An antibody Fv against a type 11 methyltransferase

The target is a type 11 methyltransferase from Rhodobacterales, or possibly one domain of it.

Target sequence: MSDPYFDKVYKARTDEETRDLYDAWAKTYDAAVEGEGYATPRRCAEALHAFMPDTTAPILDFGCGTGLSGLALRLAGFTTIDGVDLSPGMLERARERQTYRNLSRIGTDDPLPEGYAAIAAIGVIGAGAAPLNALERIFDALDAGAMCVFSFNDHTLEDPEFEALVDRRIADGSLTRLFQEHGPHLPGKDIGSTVYVVEKK

The starting binder has a heavy chain (HC) and a light chain (LC), each numbered sequentially rather than by an antibody convention.

Starting sequences: VH: QVQLLESGAELARPGASVKLSCKASGYTFTISWMQWVRQRPGQGLEWIGAILPSSGYTRYSQKFKGKATLTADTSSSTASMQLSSLASEDSAVYYCARTHGADHYWGQGTSVTVSS VL: DIQMTQSPSSLSASLGGKVTITCKANQDIRNFLAWYQHKPGKGPRLLIYYTSNLQSGISSRFSGSGSGRDYSFSISNLEPEDAATYYCLQQFRFPLTFGGGTKLEIK

This is the structural model for those sequences.
């Protein structure tokens, strides 16, 4: 995060090159979500941005998959994004998007990296994806003052234990809820998601 | 070629309102917080608030809640601040600024003078 | 809200000398601290961002350091154009907050 060389290399881009890169990312994102109208990655990235004054802060994209969430974070203005995923094949595809600073594989029991201003778990918690205890591990790994943006789609929300975990962590004072909003996920299939932003105390 | 062009100097009576504007060019206006800062004569810099144009989200210093209202027009890439119920302590130079990591650009400043 | 205490409020120094200005936050701001130079009749000018990163086009005579709650800013080999007021700004959380400023005079 405090590497002057990294910031200088990024800042050395001309204003025209920066605009061209954002335009290319926007086109790629639009193509990737076309059809079903997958809305949750953009909703999460924008919700996180609303609470972060400096978008050069390092963000960990947990369960980054093919990197659609990384594109959404870039389009919201975040510039320092690392991604982790279980699948080497997913990471190879995420690398092709050229949105991440670093990509690495993480096993289901591997310790989470520390030092991030926020962790994003966009569309990765729930049935057929990472289990509820993965979200609890993310909350435990957050430094004090760091944030987590995450989503539960409607299928995940059918299990009350997911929101109950969040409610317990707010009630015991370890997290502060900054944002909670239900909205579009796959509107072509009439499936929604709830987006949360929490802060670790 | 990032530019933030602020509106011209304002002279107002106590109790009036003024609207300051800041027209942005040379960057992606919608995804960057636009900050507003003032400096009263002989005083330091004071942060007023910020707006994120894509969402319309605003943040305010507690001191300026009710005093300042921030808006943004994405079609014209213009951020605006309305100052209401003006008093002599609101006489200051007002700046808009885009601060985004290393990308820090400031307007030239708009002088507001409140004269009884 | 995060409060920034900047010291000293003013100082005088000789050409070719070195000065150090400090800012202390009332809570951890995770290195999200910038240093600005402000001269009368001009807009503020960014010198240092994220505690220690030198802005493009700014002399390496300017430097910053710190962590947690305690941050420092230094100017070495002072030149006449360094006479200005200097401010820290925390950008960790809204509302953003400036330090009180340090007026630097060059003798």
């Amino acid at each position: 995060m405090s590497d002057p060389y990294f910031d200088k290399v990024y800042k050395a881009r001309t204003d025209e090159e920066t605009r061209d890169l954002y335009d290319a990312w926007a086109k790629t994102y639009d193509a990737a979500v076309e059809g079903e109208g997958y809305a949750t990655p953009r909703r999460c990235a924008e919700a996180l941005h609303a609470f972060m004054p400096d978008t050069t802060a390092p963000i960990l994209d947990f369960g980054c998959g093919t990197g659609l969430s990384g594109l959404a974070l870039r389009l919201a203005g975040f510039t320092t994004i690392d991604g982790v995923d279980l699948s080497p094949g997913m990471l190879e595809r995420a690398r092709e998007r050229q949105t991440y600073r670093n990509l690495s594989r993480i096993g289901t029991d591997d310790p989470l990296p520390e030092g991030y201003a926020a962790i994003a778990a966009i569309g990765v918690i729930g049935a057929g994806a990472a289990p509820l205890n993965a979200l609890e591990r993310i909350f435990d790994a957050l430094d004090a003052g760091a944030m987590c943006v995450f989503s539960f789609n409607d299928h995940t929300l059918e299990d009350p234990e997911f929101e109950a975990l969040v409610d317990r962590r707010i009630a015991d004072g370890s997290l502060t809820r900054l944002f909670q909003e239900h909205g579009p996920h796959l509107p072509g299939k009439d499936i929604g998601s709830t987006v949360y932003v929490v802060e670790k105390k | 070629q990032v530019q933030l062009l602020e509106s011209g100097a304002e002279l107002a009576r106590p109790g009036a309102s003024v609207k300051l504007s800041c027209k942005a060019s040379g960057y992606t206006f919608t995804i960057s917080w636009m900050q507003w800062v003032r400096q009263r004569p002989g005083q330091g810099l004071e942060w007023i608030g910020a707006i994120l144009p894509s969402s319309g989200y605003t943040r305010y210093s507690q001191k300026f809640k009710g005093k300042a209202t921030l808006t943004a027009d994405t079609s014209s890439s213009t951020a605006s601040m309305q100052l209401s119920s003006l008093a002599s302590e609101d006489s200051a130079v007002y700046y808009c600024a885009r601060t985004h990591g290393a990308d820090h650009y400031w307007g030239q400043g708009t002088s507001v003078t409140v004269s009884s | 809200d995060i409060q920034m205490t900047q010291s000293p409020s003013s100082l005088s120094a000789s050409l070719g000398g070195k000065v150090t200005i400090t800012c202390k936050a009332n809570q951890d701001i995770r290195n999200f601290l910038a240093w600005y130079q402000h001269k009368p009749g001009k807009g503020p000018r960014l010198l240092i961002y994220y505690t220690s990163n030198l802005q493009s086009g700014i002399s390496s005579r300017f430097s910053g350091s710190g962590s947690g709650r305690d941050y420092s800013f230094s100017i070495s080999n002072l030149e006449p154009e360094d006479a200005a007021t200097y401010y820290c700004l925390q950008q960790f959380r809204f509302p953003l907050t400036f330090g009180g400023g340090t007026k630097l005079e060059i003798k």

The site combines helical surfaces around Y22, H49, A50 and A76, a loop running through P53, and a patch containing D143, G145, M147 and E199. Residues marked HC or LC belong to the binder, and all others to the target. Every structure and binding effect described here is computed, and none comes from an experiment.

The first design carries HC I31S, in CDR-H1, and is predicted to be harmful. Isoleucine rests against Y22 and A76, whereas serine only grazes H49, L75 and A76. HC W33 gains contact with H49, but in this setting serine seems to give up nonpolar surface without finding a polar partner. The starting Fv remains the working design.

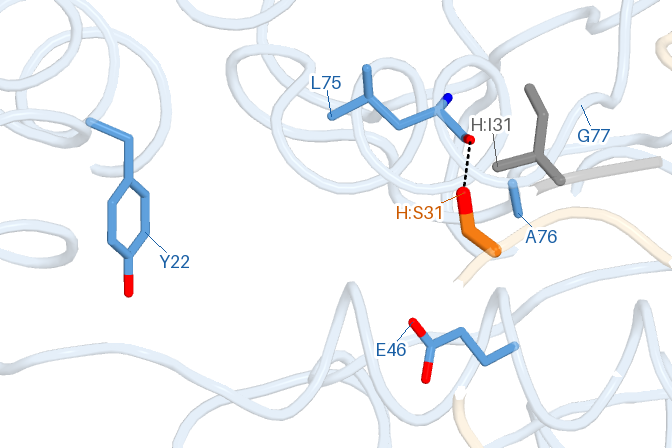
HC I31S near target Y22, L75 and A76, with the old side chain gray, the new one orange and target residues blue. Dashes in these pictures mark polar contacts in a single prediction; the text follows the consensus of the predictions, so the two can differ.

With HC Y57V, in CDR-H2, the modelled interface improves. Both side chains lie against A50, so the contacts do not explain the gain, though a compact valine appears sufficient to cover this small methyl group. The substitution enters the working design.

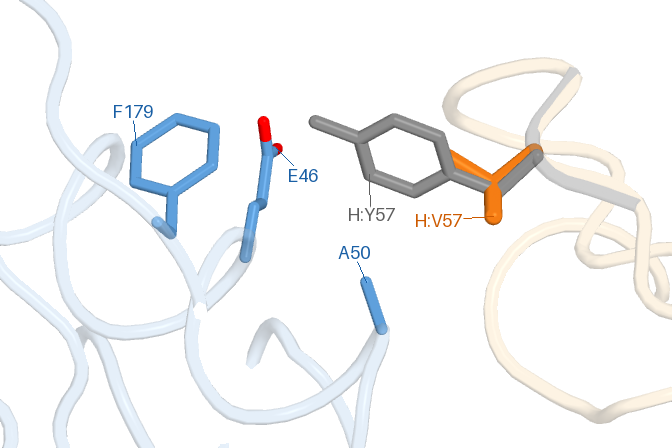
HC Y57V beside target E46, A50 and F179.

Combining HC H100S with LC F32A has a negative predicted effect. In CDR-H3, histidine's hydrogen bond to T55 gives way to faint contact with T55 and G77. In CDR-L1, phenylalanine covers D54, A57 and A117, while alanine just reaches D54. A new backbone hydrogen bond from HC V2 to D15 and contact between LC Y50 and A57 apparently cannot replace the two rings, and neither substitution is kept.

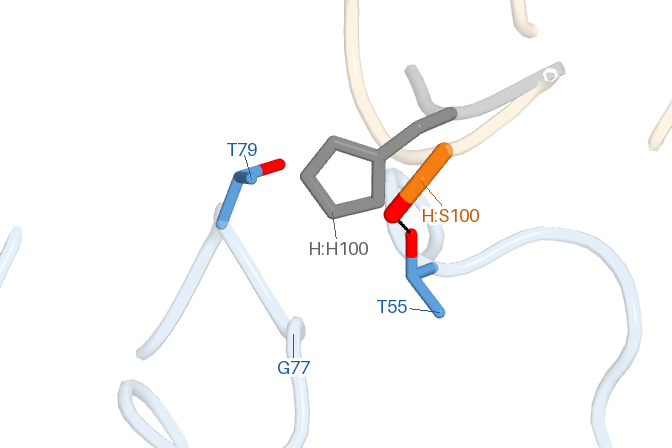
HC H100S with target T55, G77 and T79.

The next design joins HC W33Y, HC R59K and LC R93L, and the modelled interface deteriorates sharply. No reliable pose emerges, so only the original contacts can be described. HC W33 lies against H49, A50 and P53 and hydrogen-bonds to the M52 backbone. HC R59 bonds to the A50 backbone, while LC R93 engages G145, M147 and E199. Disturbing all these anchors at once may be too much, and the set is dropped.

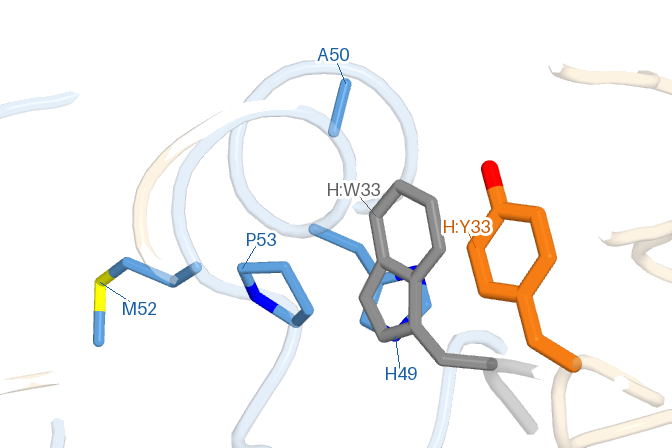
HC W33Y with target H49, A50, M52 and P53.

LC F94T, in CDR-L3, is predicted to be harmful. Threonine retains phenylalanine's contact with P53 and adds a hydrogen bond to the A50 backbone, but the pose shifts. HC W33 gains hydrogen bonds to H49 and the A76 backbone, and HC I31 reaches L75. Meanwhile HC W33 and HC R59 lose A50, and HC L52 loses H49. An aromatic ring against proline may help seat the whole Fv, so phenylalanine stays.

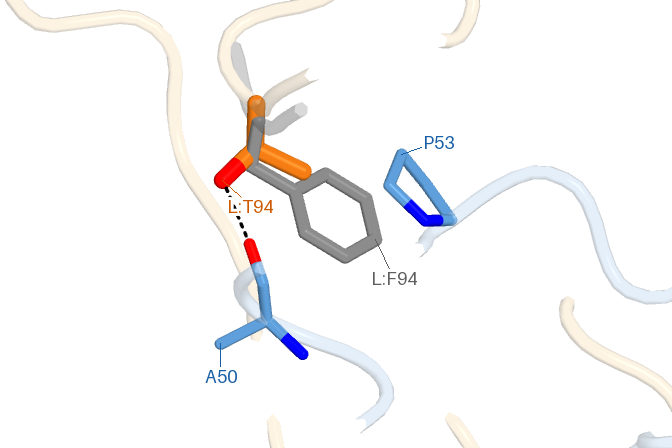
LC F94T near target A50 and P53, with the old binder laid onto the new pose.

For HC L52E together with HC H100L, the predicted effect is strongly negative. The complex cannot be modelled with confidence. Glutamate puts a charge where leucine lay against H49, and leucine cannot make histidine's hydrogen bond to T55. Either could be responsible, and both are discarded.

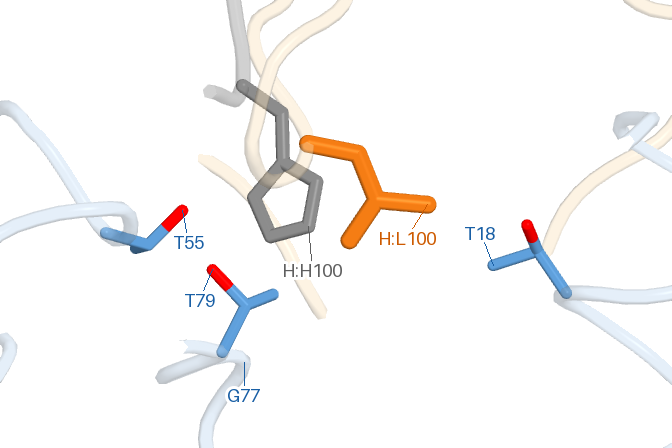
HC H100L with target T18, T55, G77 and T79.

Pairing HC Y105L with LC F94P is predicted to be very harmful, again leaving no dependable pose. In the working design, the CDR-H3 tyrosine hydrogen-bonds to D15 and the phenylalanine meets P53. Leucine has no hydroxyl, and proline both removes a ring face and constrains the backbone. Their effects cannot be separated, and neither is retained.

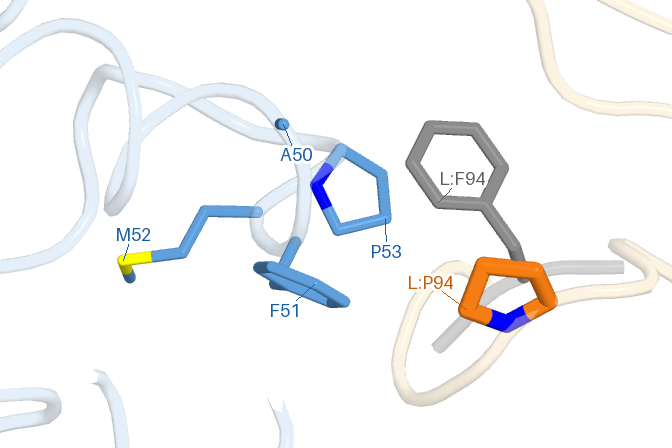
LC F94P near target A50, F51, M52 and P53, with the variant laid onto the earlier design's pose.

When HC W33Y is combined with HC Y105F, the modelled interface deteriorates. Tyrosine at HC 33 still covers H49 and A50, but it loses P53 and bonds to the backbone of A50 instead of M52. Phenylalanine at HC 105 loses the bond to D15 and finds no lasting contact, although HC I31 gains L75. Tryptophan's breadth, the lost hydroxyl or both may matter. The working design is unchanged.

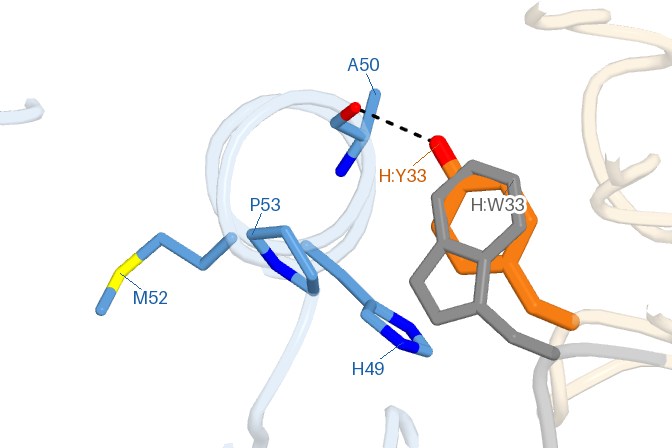
HC W33Y alongside target H49, A50, M52 and P53.

On its own, LC R93L has a negative predicted effect. This CDR-L3 arginine hydrogen-bonds to the G145 backbone, lies along M147 and forms a salt bridge with E199. Leucine merely brushes these residues and P53, and a new contact between LC F94 and F51 does not compensate. The patch seems to need a long side chain with a positive, hydrogen-bonding tip, so arginine stays.

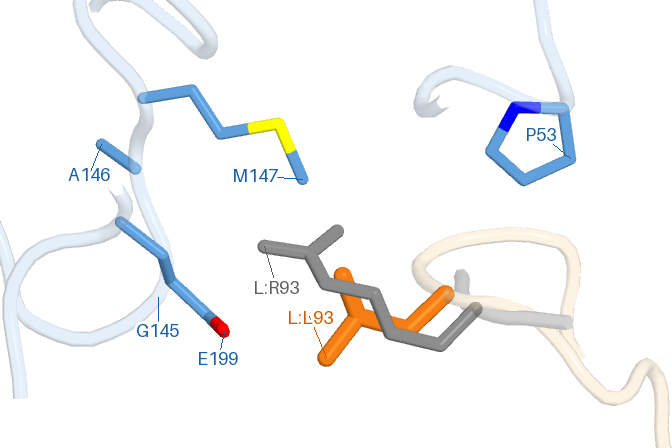
LC R93L with target P53, G145, M147 and E199.

HC S55I with LC Q91A is predicted to be helpful. Serine in CDR-H2 has no persistent contact, whereas isoleucine reaches E46, whose methylene groups can support nonpolar packing despite its charged end. At LC 91, glutamine and alanine both only skim P53 and D54. The added packing is a plausible cause, but it is not isolated here. Both substitutions join the working design.

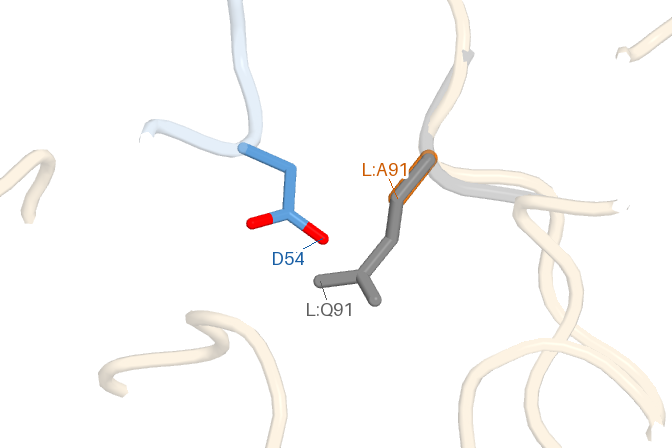
LC Q91A beside target D54.

With HC I55P, the modelled interface deteriorates. Proline loses the contact with E46, even as HC V2 bonds to D15, LC F32 meets A117 and LC F92 meets G145. This supports the value of isoleucine's reach, although proline may also strain the loop. Isoleucine is retained.

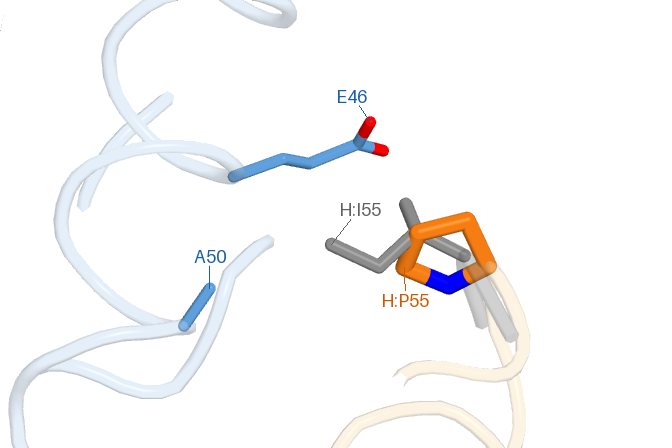
HC I55P near target E46 and A50.

The CDR-H1 pair HC F29L and HC I31S is predicted to be harmless, with no clear gain. Neither residue at HC 29 holds a contact, and serine again trades packing against Y22 and A76 for glancing contacts. HC W33 loses its M52 bond and HC V57 leaves A50. Gains between LC R30 and the A144 backbone, LC F32 and A117, and LC Y49 and T56 may offset these losses. The pair is not adopted.

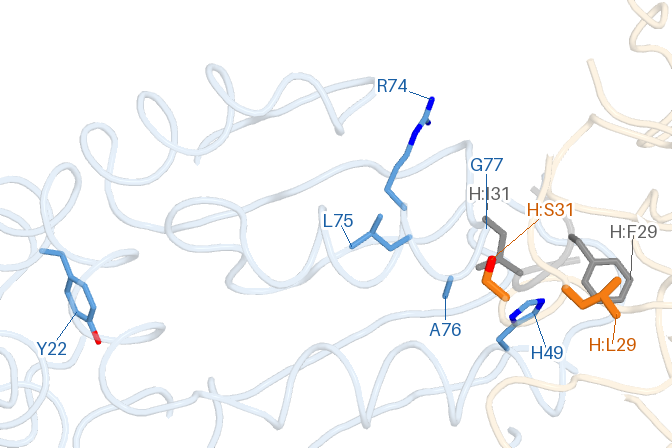
HC I31S and HC F29L with target Y22, H49, L75 and A76.

LC R30Y plus LC F94I gives a strongly negative predicted effect, and no trustworthy pose is found. Tyrosine cannot reproduce the CDR-L1 arginine's salt bridge to D143, and isoleucine replaces the flat ring against P53 with a branched chain. Either loss could contribute, and both original residues stay.

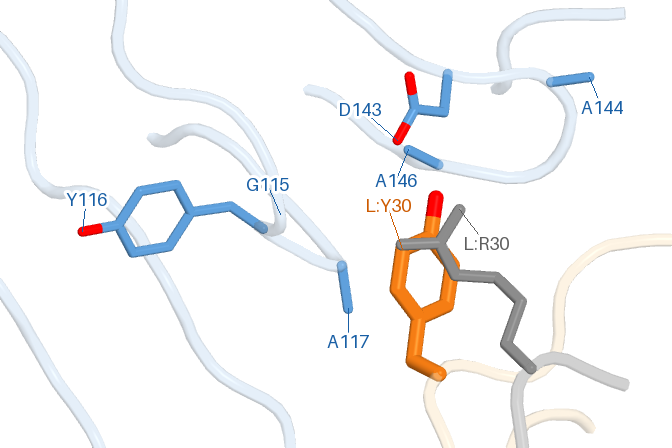
LC R30Y with target A117, D143 and A144.

A design with HC I31S, HC I55K and HC A102P is predicted to be harmful. Serine again makes only light contact, and lysine scarcely meets E46 despite its opposite charge. Proline in CDR-H3 gains T56 and T79, which alanine does not reach, and LC F32, LC Y49 and LC Y50 add packing. The losses, including HC W33's bond to M52 and HC V57's contact with A50, seem to weigh more. None of the three is kept.

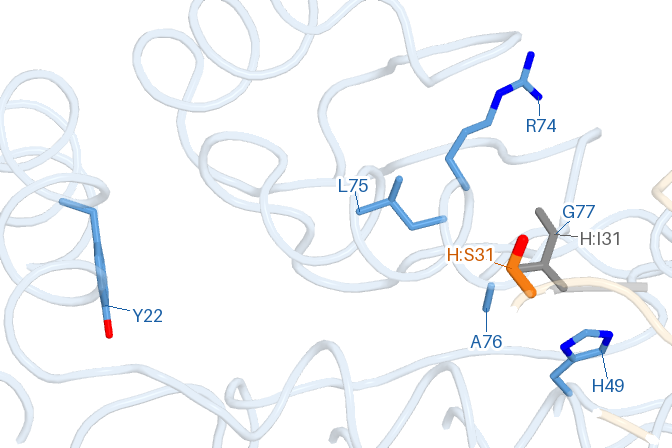
HC I31S among target Y22, H49, L75 and A76.

With HC I31S, HC P53M and LC T51A together, the modelled interface improves. Serine gives up isoleucine's contact with Y22 but now hydrogen-bonds to E46 and H49 while staying against A76. HC F29 covers Y22 and T18, and HC Y27 reaches R19, though HC W33 loses its M52 bond. Neither HC 53 nor LC 51 holds a target contact before or after, so their substitutions may act indirectly, perhaps by repositioning CDR-H1. All three are carried forward.

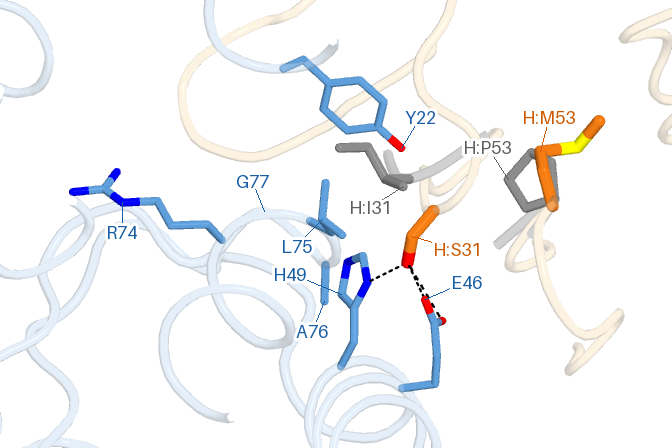
HC I31S and HC P53M with target Y22, E46, H49 and A76.

This last design is the best overall, with a confidently modelled interface and a predicted large improvement over the start. It carries HC I31S, HC P53M, HC S55I, HC Y57V, LC T51A and LC Q91A.

Final sequences: VH: QVQLLESGAELARPGASVKLSCKASGYTFTSSWMQWVRQRPGQGLEWIGAILMSIGVTRYSQKFKGKATLTADTSSSTASMQLSSLASEDSAVYYCARTHGADHYWGQGTSVTVSS VL: DIQMTQSPSSLSASLGGKVTITCKANQDIRNFLAWYQHKPGKGPRLLIYYASNLQSGISSRFSGSGSGRDYSFSISNLEPEDAATYYCLQAFRFPLTFGGGTKLEIK

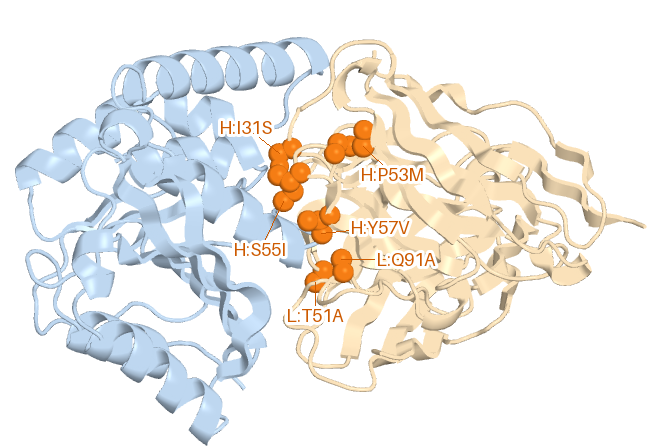
The final complex, with the target pale blue, the binder pale orange and side chains that differ from the start as orange spheres.

The predictions favor arginine at LC 93 for G145, M147 and E199, phenylalanine at LC 94 against P53, and isoleucine at HC 55 against E46. Valine is preferred to tyrosine at HC 57. On the weaker evidence of combined substitutions, they also favor keeping HC W33 and HC L52 over H49 and A50, HC R59 at the A50 backbone, HC H100 near L75 and G77, LC F32 over D54 and A57, and LC R30 at D143. Serine at HC 31 is favored only where it reaches E46 and H49, with HC Y27 and HC F29 covering Y22. The changes to avoid are those that shrink the aromatic anchors, remove the arginines' charge, or put proline at HC 55.